Side chains at an antibody interface with a DUF4258 protein

A histidine juts from a helix of our target, a bacterial DUF4258 domain-containing protein. Arginines and glutamates follow it along the helix, while nearby strands offer nonpolar surface. The binder is an antibody Fv.

Target sequence: MTVKVHPHARERMRERGASENQVMKTVETGERFPAKFGRSGFRRNFVFDGVWRGKEYKTKQIEVYGVEEAANFIVISVVVKYF

Starting design: VH: EVQLVESGGGLVQPGGSLRLSCAASGFTFNEGLTNWVRQAPGKGLEWVGEIMIDGEGSTTHYAESVKGRFTISRDDSKNSLYLQMNSLKTEDTAVYYCARNDPDPETGVYYFHGLAPWGQGTTVTVSS VL: DIVMTQTPLSLSVTPGQPASISCKSSQSSDDKYLSLFFNWVLQKPGQSPQRLIFEASKRFSGVPDRFSGSGSGTDFTLKISRVEAEDVGVYYCMQGWEGLTFGQGTKLEIK

Backbone model:
């Protein structure tokens, strides 16, 4: 499955600390769940053990939202949680 | 219940400057995508630029026709956005709208399904 | 770099008759995704623009079912099955993949 990223989603990745590799792994190996408007979500946790915006966290969870279209997955939004 | 109200339009000479405001009620600008769109007299809609706000951070993009001359900024204390317009040209004469594309409040997901709300518009006239 | 071209630019319709508006996007490497971010917008006389159609064919809440959208790739169509007096205004196609780009607008008038 080829992953394409909407420009606004790509900028949100940068702002929230999600790498392109992490987004790809989330789509490839994450837990799939249904999203609004017939869209799909994928969720995966990553070991972080680091500092984000001045605070320490162990885990980074990435949720990737998008549309499955033929052999493509079009990423429209990325949500990142630290805990 | 949610509204956007533009203000600050007026008459200005070519080469002058003007700052437009977009005030929100019923929601806050601390997250979301907001666009400036203009309409010259008797003409169609033209995108001017955008600001995407994510809490403390934000990013902006501009149409080529205004890049380097126009700047979008935020004022959280007044729950407002600004469009600073410098080096104005006669072709910048238009009604200026701000228009919103909100994230889903439950998930924070942007679906990019059109623009609402739109403000009522504010008129800028650039003329000698 | 996406250009949206509407035809016709003006339309005069007898009440109760159908209307059809075409919009073509310029081609790009992402053309097959454009329908997901393709919208129709209406600006009634003296009003701010309002949403009609998203994802090329889906109606926003409150939009009458006489409005229908279709198309994929680079070719999109808005149809009004029976035009009413309240439908007058300017119709714009809009894409939201790479910035926002509007078509030139199609002015709908009643004969």
């Amino acid at each position: 499955m080829t992953v394409k990223v909407h420009p606004h989603a790509r900028e949100r990745m940068r702002e929230r600390g999600a790498s392109e590799n992490q987004v790809m792994k989330t789509v490839e190996t994450g837990e799939r769940f249904p999203a609004k408007f017939g869209r799909s979500g994928f969720r995966r946790n990553f070991v972080f053990d680091g500092v984000w915006r001045g605070k320490e966290y162990k885990t980074k969870q990435i949720e990737v939202y998008g549309v499955e279209e033929a052999a493509n997955f079009i990423v429209i939004s990325v949500v990142v949680k630290y805990f | 219940e949610v509204q956007l109200v533009e203000s600050g339009g007026g008459l200005v000479q070519p080469g002058g400057s003007l700052r437009l405001s977009c005030a929100a009620s019923g929601f806050t600008f601390n997250e979301g995508l907001t666009n400036w769109v203009r309409q010259a007299p008797g003409k169609g809609l033209e995108w001017v630029g955008e600001i995407m706000i994510d809490g403390e951070g934000s990013t902006t993009h501009y149409a080529e026709s205004v890049k380097g001359r126009f700047t979008i900024s935020r004022d959280d204390s007044k729950n407002s956005l600004y469009l600073q317009m410098n080096s104005l040209k006669t072709e910048d004469t238009a009604v200026y709208y701000c228009a919103r594309n909100d994230p889903d409040p439950e998930t924070g997901v942007y679906y990019f399904h059109g623009l609402a709300p739109w403000g009522q518009g504010t008129t800028v006239t650039v003329s000698s | 770099d996406i250009v949206m071209t509407q035809t016709p630019l003006s339309l005069s319709v007898t009440p109760g008759q159908p209307a059809s508006i075409s919009c073509k996007s310029s081609q790009s490497s992402d053309d097959k995704y454009l329908s997901l971010f393709f919208n129709w917008v209406l600006q009634k006389p003296g009003q701010s623009p309002q949403r009609l159609i998203f994802e090329a064919s889906k109606r926003f809440s409150g939009v009458p079912d006489r409005f229908s959208g279709s198309g994929s790739g680079t070719d999109f169509t808005l149809k009004i099955s029976r035009v009413e007096a309240e439908d007058v205004g300017v119709y714009y196609c809009m894409q939201g993949w790479e910035g926002l780009t509007f078509g030139q607008g199609t002015k709908l008038e009643i004969k």

Every structure here is modeled and every verdict on binding is a prediction drawn from it, not a measurement. Numbering runs sequentially along each chain, without an antibody scheme. Binder residues are called heavy or light, and all others are the target's. Each round is compared with the reference, the best design so far.

1. What happens if we combine heavy Asp104Tyr with light Gly96Arg? The pair is predicted to weaken binding. In the reference, heavy Asp104 forms a salt bridge with Lys36, and the backbone of light Gly96 hydrogen-bonds to His6. Tyrosine lacks the charge and arginine may crowd the backbone contact, but the variant cannot be placed reliably enough to tell.

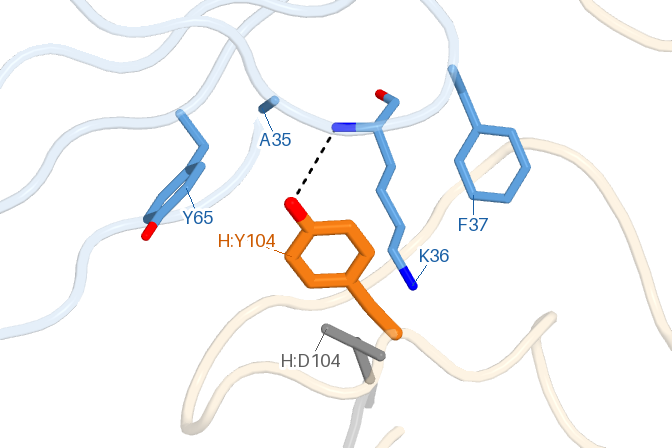
Heavy Asp104Tyr, with the old side chain gray, the new one orange, and target residues including Lys36 and Phe37 blue. These views use one predicted model apiece and draw its polar contacts as dashes; the description keeps to bonds found in a majority of the models.

2. How about heavy Ser58Gly with heavy Val109Lys? These replacements are predicted to be harmful. Heavy Ser58 has no lasting contact, whereas heavy Val109 rests against Tyr65 and Ser77. The new arrangement is uncertain, though a long, charged lysine may fit poorly against those strands.

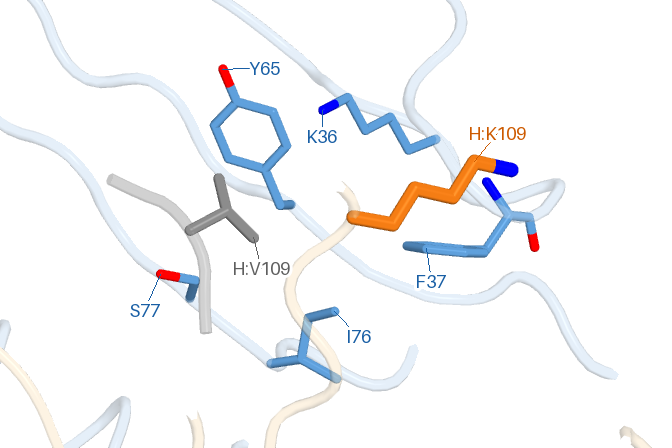
Heavy Val109Lys, overlaid on the reference pose near target Tyr65 and Ser77.

3. What do you expect from heavy Tyr111Ser and light Lys32Glu? Together they are predicted to be deleterious. Heavy Tyr111 lies against Phe37, Arg39 and Ile76, while light Lys32 only grazes Glu69 and Asn72. No dependable structure emerges, so the loss of the broad aromatic ring is only a plausible cause.

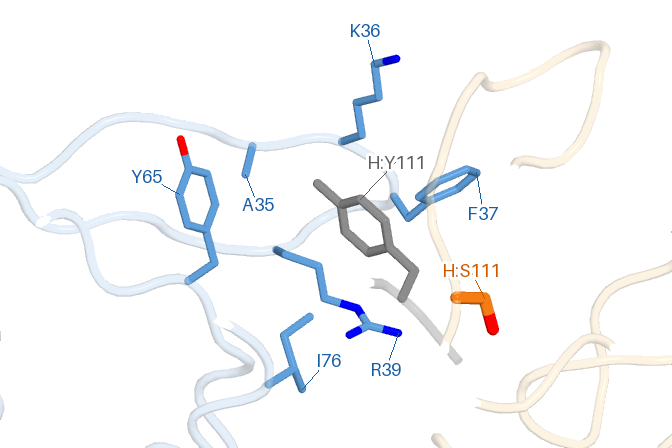
Heavy Tyr111Ser, overlaid on the reference pose beside target Phe37, Arg39 and Ile76.

4. Suppose we make heavy Asp54Trp alone? It is predicted to weaken binding. The aspartate pairs with both Arg12 and Arg16, despite the like charge of Glu15 nearby. Where tryptophan sits is unresolved, but it cannot form salt bridges, which probably explains the cost.

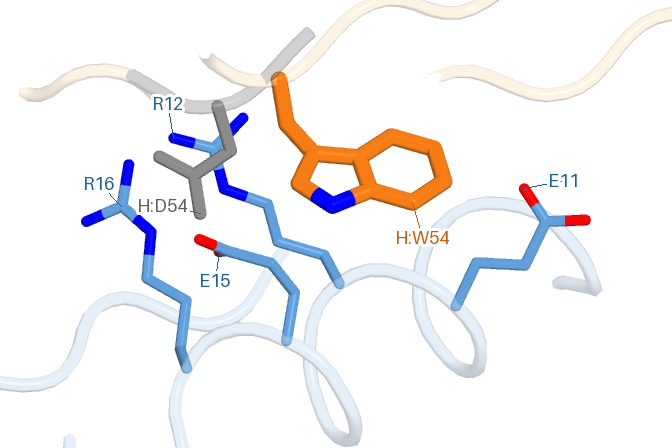
Heavy Asp54Trp with target Glu11, Arg12, Glu15 and Arg16.

5. What follows from heavy Met52Asp with heavy Tyr110Phe? They are predicted to strengthen binding greatly, and both enter the reference. Where methionine simply leaned on His8, aspartate hydrogen-bonds to it and forms a salt bridge with Arg12, although Glu15 is close. The tyrosine made only glancing contact, but phenylalanine settles against His8 and Arg12, its backbone bonding to Ser77. Heavy Asp54 also engages Arg53, while heavy Glu50 loses its bond to His8. The helix seems better matched in charge and shape, but we cannot divide the credit.

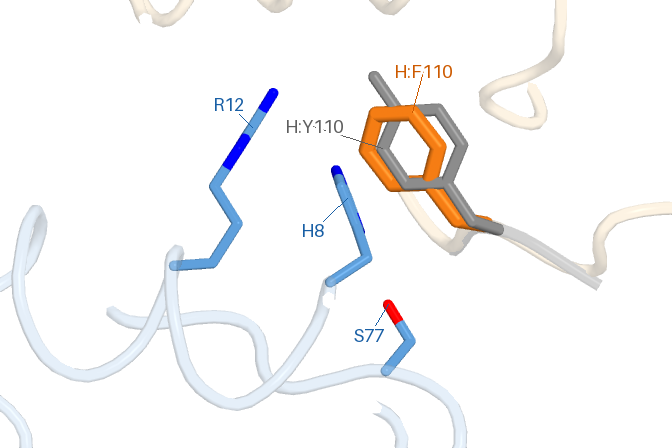
Heavy Tyr110Phe with target His8, Arg12 and Ser77.

6. How does heavy Phe112Pro fare? It is predicted to be very harmful. This CDR-H3 phenylalanine spans His6, His8 and Ile76, whereas proline reaches only His6. The hydrogen bond from heavy Asp52 to His8 disappears too. The ring apparently fills a space that proline cannot, and proline may also distort the loop.

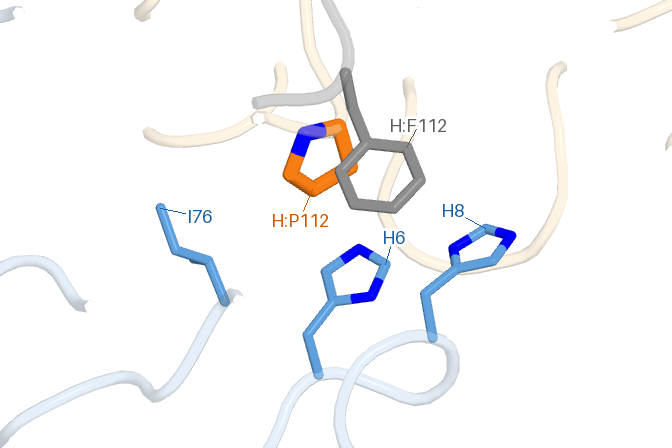
Heavy Phe112Pro beside target His6, His8 and Ile76.

7. And heavy Asp52Phe together with heavy His113Tyr? This combination is predicted to weaken binding. Phenylalanine touches Arg12 but offers neither the salt bridge nor the hydrogen bond to His8. Tyrosine meets Phe37 just as histidine did, so the lost polar contacts are the likelier cause.

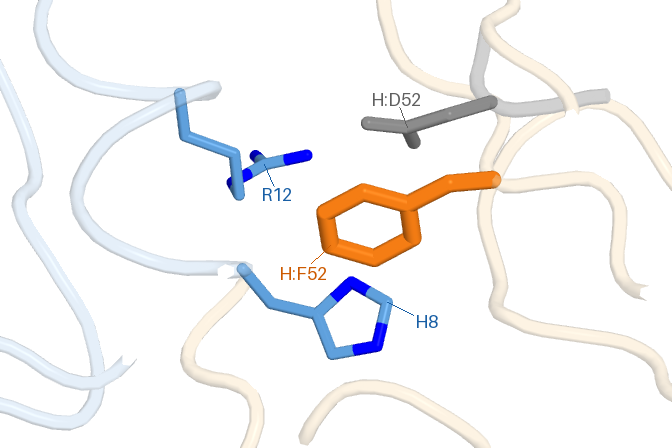
Heavy Asp52Phe next to target His8 and Arg12.

8. What does heavy Pro103Gln do? It is predicted to be beneficial and joins the reference. Neither residue holds a stable contact with the target, and some interactions elsewhere lapse, including the salt bridge from heavy Asp54 to Arg53. The contacts do not explain this gain.

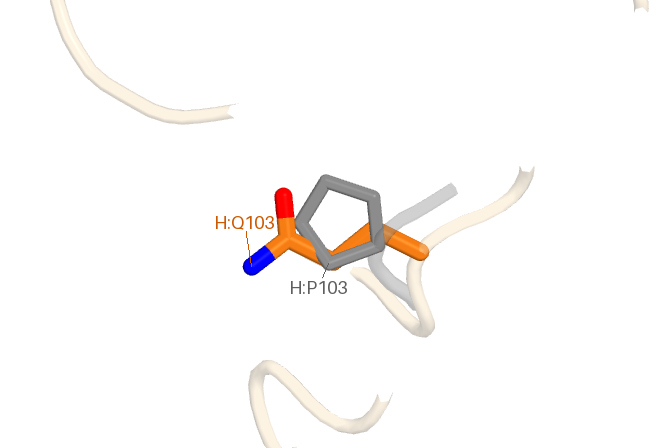
Heavy Pro103Gln, with no target residue near enough to draw.

9. Where do heavy Asp54Lys and heavy Tyr111Asn take us? They are predicted to weaken binding sharply. Lysine gives up the aspartate's contacts with Arg12, Arg16 and Arg53, as we might expect of a positive charge among arginines. Asparagine still meets Phe37, but a backbone hydrogen bond replaces the packing against Arg39. Both changes may contribute.

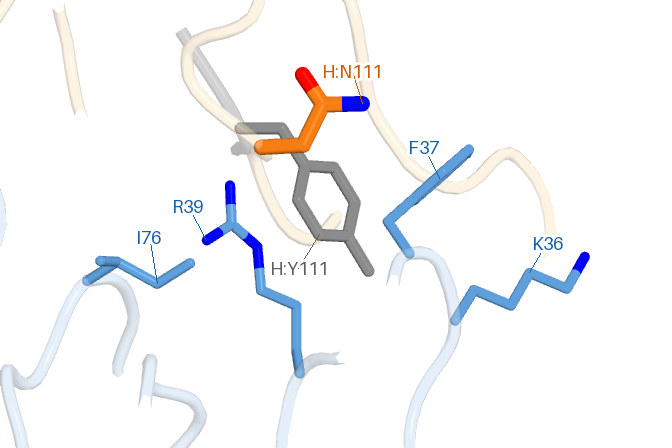
Heavy Tyr111Asn with target Lys36, Phe37, Arg39 and Ile76.

10. What about heavy Asp54Glu with light Trp97His? The pair is predicted to be strongly deleterious. Glutamate keeps the charge yet loses the salt bridges to Arg12 and Arg16, suggesting that length matters too. Histidine holds on to His6 but leaves Pro7 and Ile74, which the larger tryptophan covered.

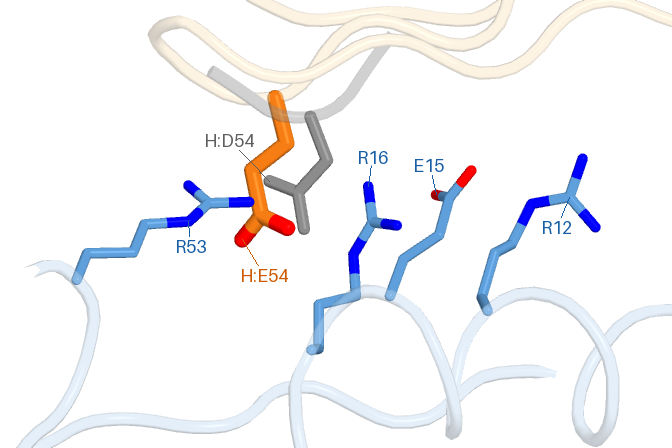
Heavy Asp54Glu among target Arg12, Glu15, Arg16 and Arg53.

11. How would you judge heavy Ser58Lys plus heavy Phe112Asn? Binding is predicted to weaken greatly. Serine and lysine alike merely brush Glu15. Phenylalanine, however, presses against His6 and His8, while asparagine scarcely reaches His6 and Ile76. As in round 6, the missing ring is the natural suspect.

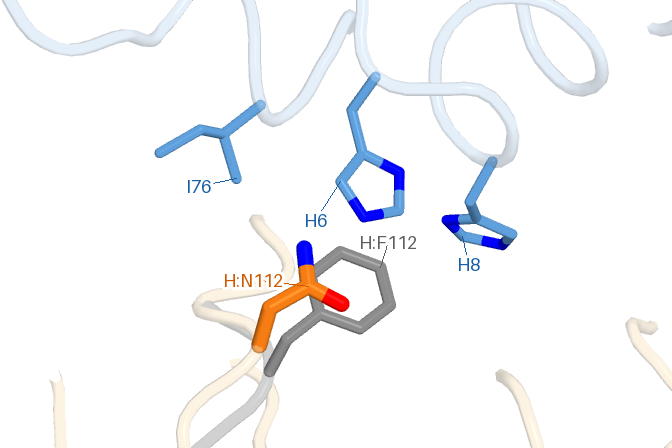
Heavy Phe112Asn near target His6, His8 and Ile76.

12. What comes of heavy Val109Leu with light Asp31Ile? They are predicted to be very harmful. The valine fits against Tyr65 and Ser77, and the aspartate skims Lys4 and Asn72. Leucine may be too bulky here, but without a trustworthy model of the variant we cannot blame either replacement.

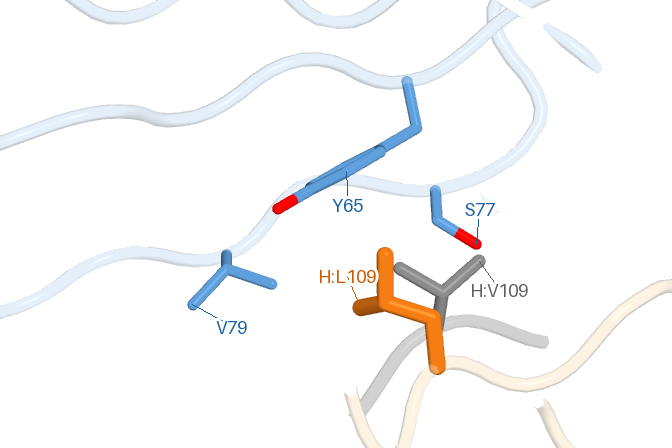
Heavy Val109Leu with target Tyr65, Ser77 and Val79.

13. And if we pair heavy Val109Asp with light Phe54Tyr? This is predicted to weaken binding substantially. Aspartate trades the valine's packing for salt bridges to Arg12 and Arg16 and a hydrogen bond to Ser77, while tyrosine loses the phenylalanine's contact with target Phe37. The whole binder shifts, and heavy Asp52 no longer bonds to His8. New salt bridges, it seems, need not repay a disturbed fit.

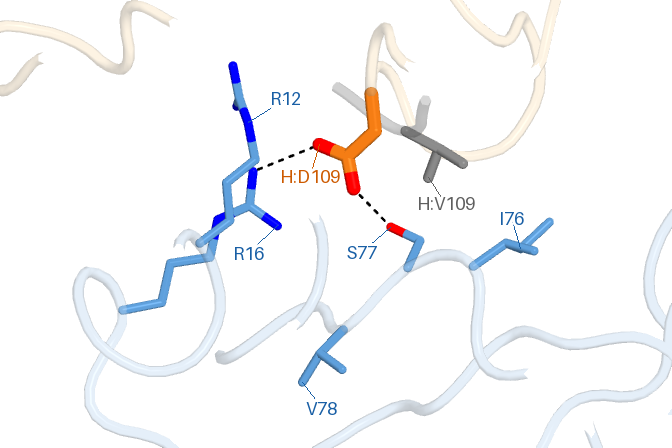
Heavy Val109Asp near target Arg12, Arg16 and Ser77, with the old binder overlaid on the new pose.

14. What is the effect of light Phe54Leu by itself? It is predicted to be deleterious. This framework phenylalanine lies against target Phe37, and leucine keeps no steady hold there. Contact between the two rings probably helps, even though it comes from outside the CDRs.

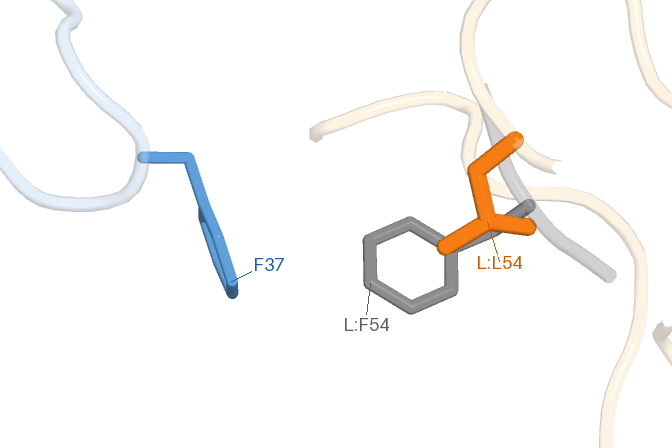
Light Phe54Leu beside target Phe37.

15. What if heavy Thr59Asn accompanies light Phe54Leu? The two are predicted to be highly deleterious. Leucine again leaves target Phe37. Asparagine keeps the threonine's contact with Glu11 and adds a hydrogen bond to Glu15. Comparison with round 14 suggests that asparagine adds a cost, which its contacts leave unexplained.

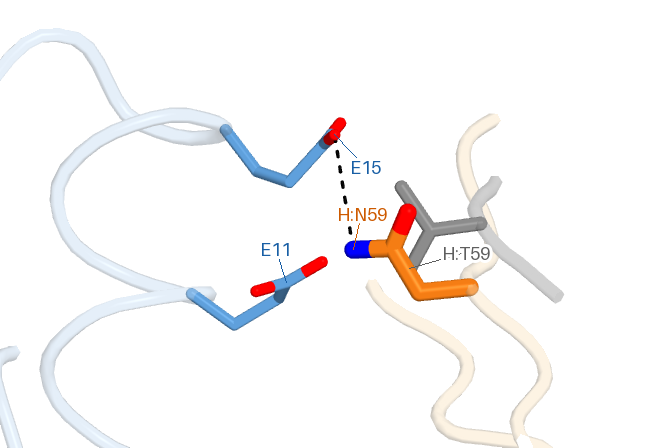
Heavy Thr59Asn with target Glu11 and Glu15.

16. How do heavy Glu50Asp and light Tyr33Trp turn out? They are predicted to be helpful, and both pass into the reference. The shorter acid no longer sits close to Glu11, which may ease repulsion. Tryptophan retains the tyrosine's contacts with Lys4 and Ile74 and extends to Glu69. Heavy Asp54 also regains its salt bridge to Arg53. Either replacement, or both, could be responsible.

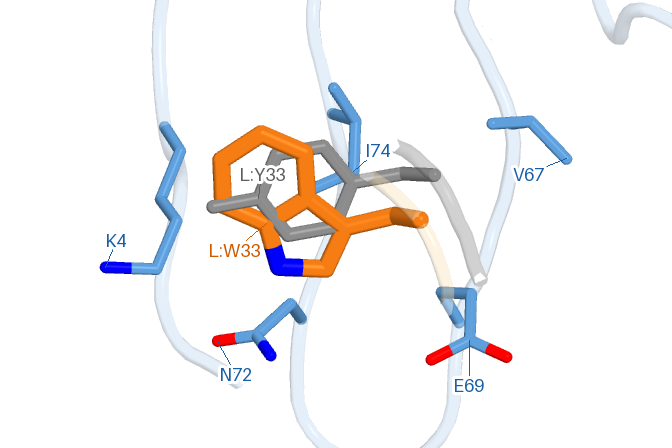
Light Tyr33Trp with target residues including Lys4, Glu69 and Ile74.

17. What would heavy Gly57Tyr do? It is predicted to weaken binding. Glycine hardly meets Glu15 and Arg53, whereas tyrosine rests on Arg53. However, heavy Asp54 loses its packing against Arg12, and heavy Asp52 now lies near Glu11 and Glu15. The added contact may come at its neighbors' expense.

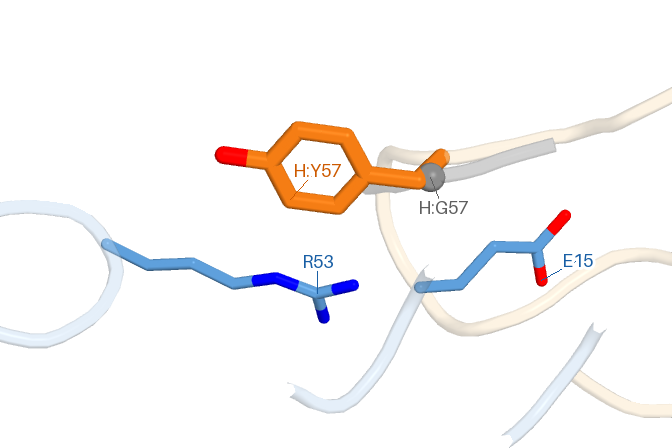
Heavy Gly57Tyr near target Glu15 and Arg53.

The best design overall is the reference from round 16, predicted to bind far more strongly than the start. It carries heavy Glu50Asp, heavy Met52Asp, heavy Pro103Gln, heavy Tyr110Phe and light Tyr33Trp.

Final design: VH: EVQLVESGGGLVQPGGSLRLSCAASGFTFNEGLTNWVRQAPGKGLEWVGDIDIDGEGSTTHYAESVKGRFTISRDDSKNSLYLQMNSLKTEDTAVYYCARNDQDPETGVFYFHGLAPWGQGTTVTVSS VL: DIVMTQTPLSLSVTPGQPASISCKSSQSSDDKWLSLFFNWVLQKPGQSPQRLIFEASKRFSGVPDRFSGSGSGTDFTLKISRVEAEDVGVYYCMQGWEGLTFGQGTKLEIK

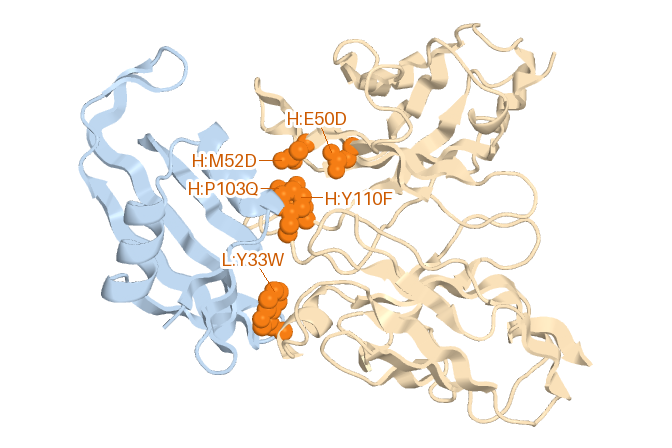
The final complex, with the target pale blue, the binder pale orange, and side chains that differ from the start as orange spheres.

So what does this target want? At the helix, the predictions favor short acids: heavy Asp52 facing His8 and Arg12, and heavy Asp54 among Arg12, Arg16 and Arg53. They favor aromatic rings around His6 and His8, supplied by heavy Phe110, heavy Phe112 and light Trp97. Target Phe37 is flanked by heavy Tyr111 and light Phe54, while the strands take compact heavy Val109 and broad light Trp33. Single replacements support heavy Asp54, heavy Phe112 and light Phe54 most directly; the other preferences rest on paired changes.

The predictions disfavor removing those rings, lengthening or reversing the charge of heavy Asp54, putting bulk at heavy Gly57 and, less certainly, giving heavy Val109 more size or a charge. They favor an added contact chiefly when the existing fit around His8 and Arg12 survives.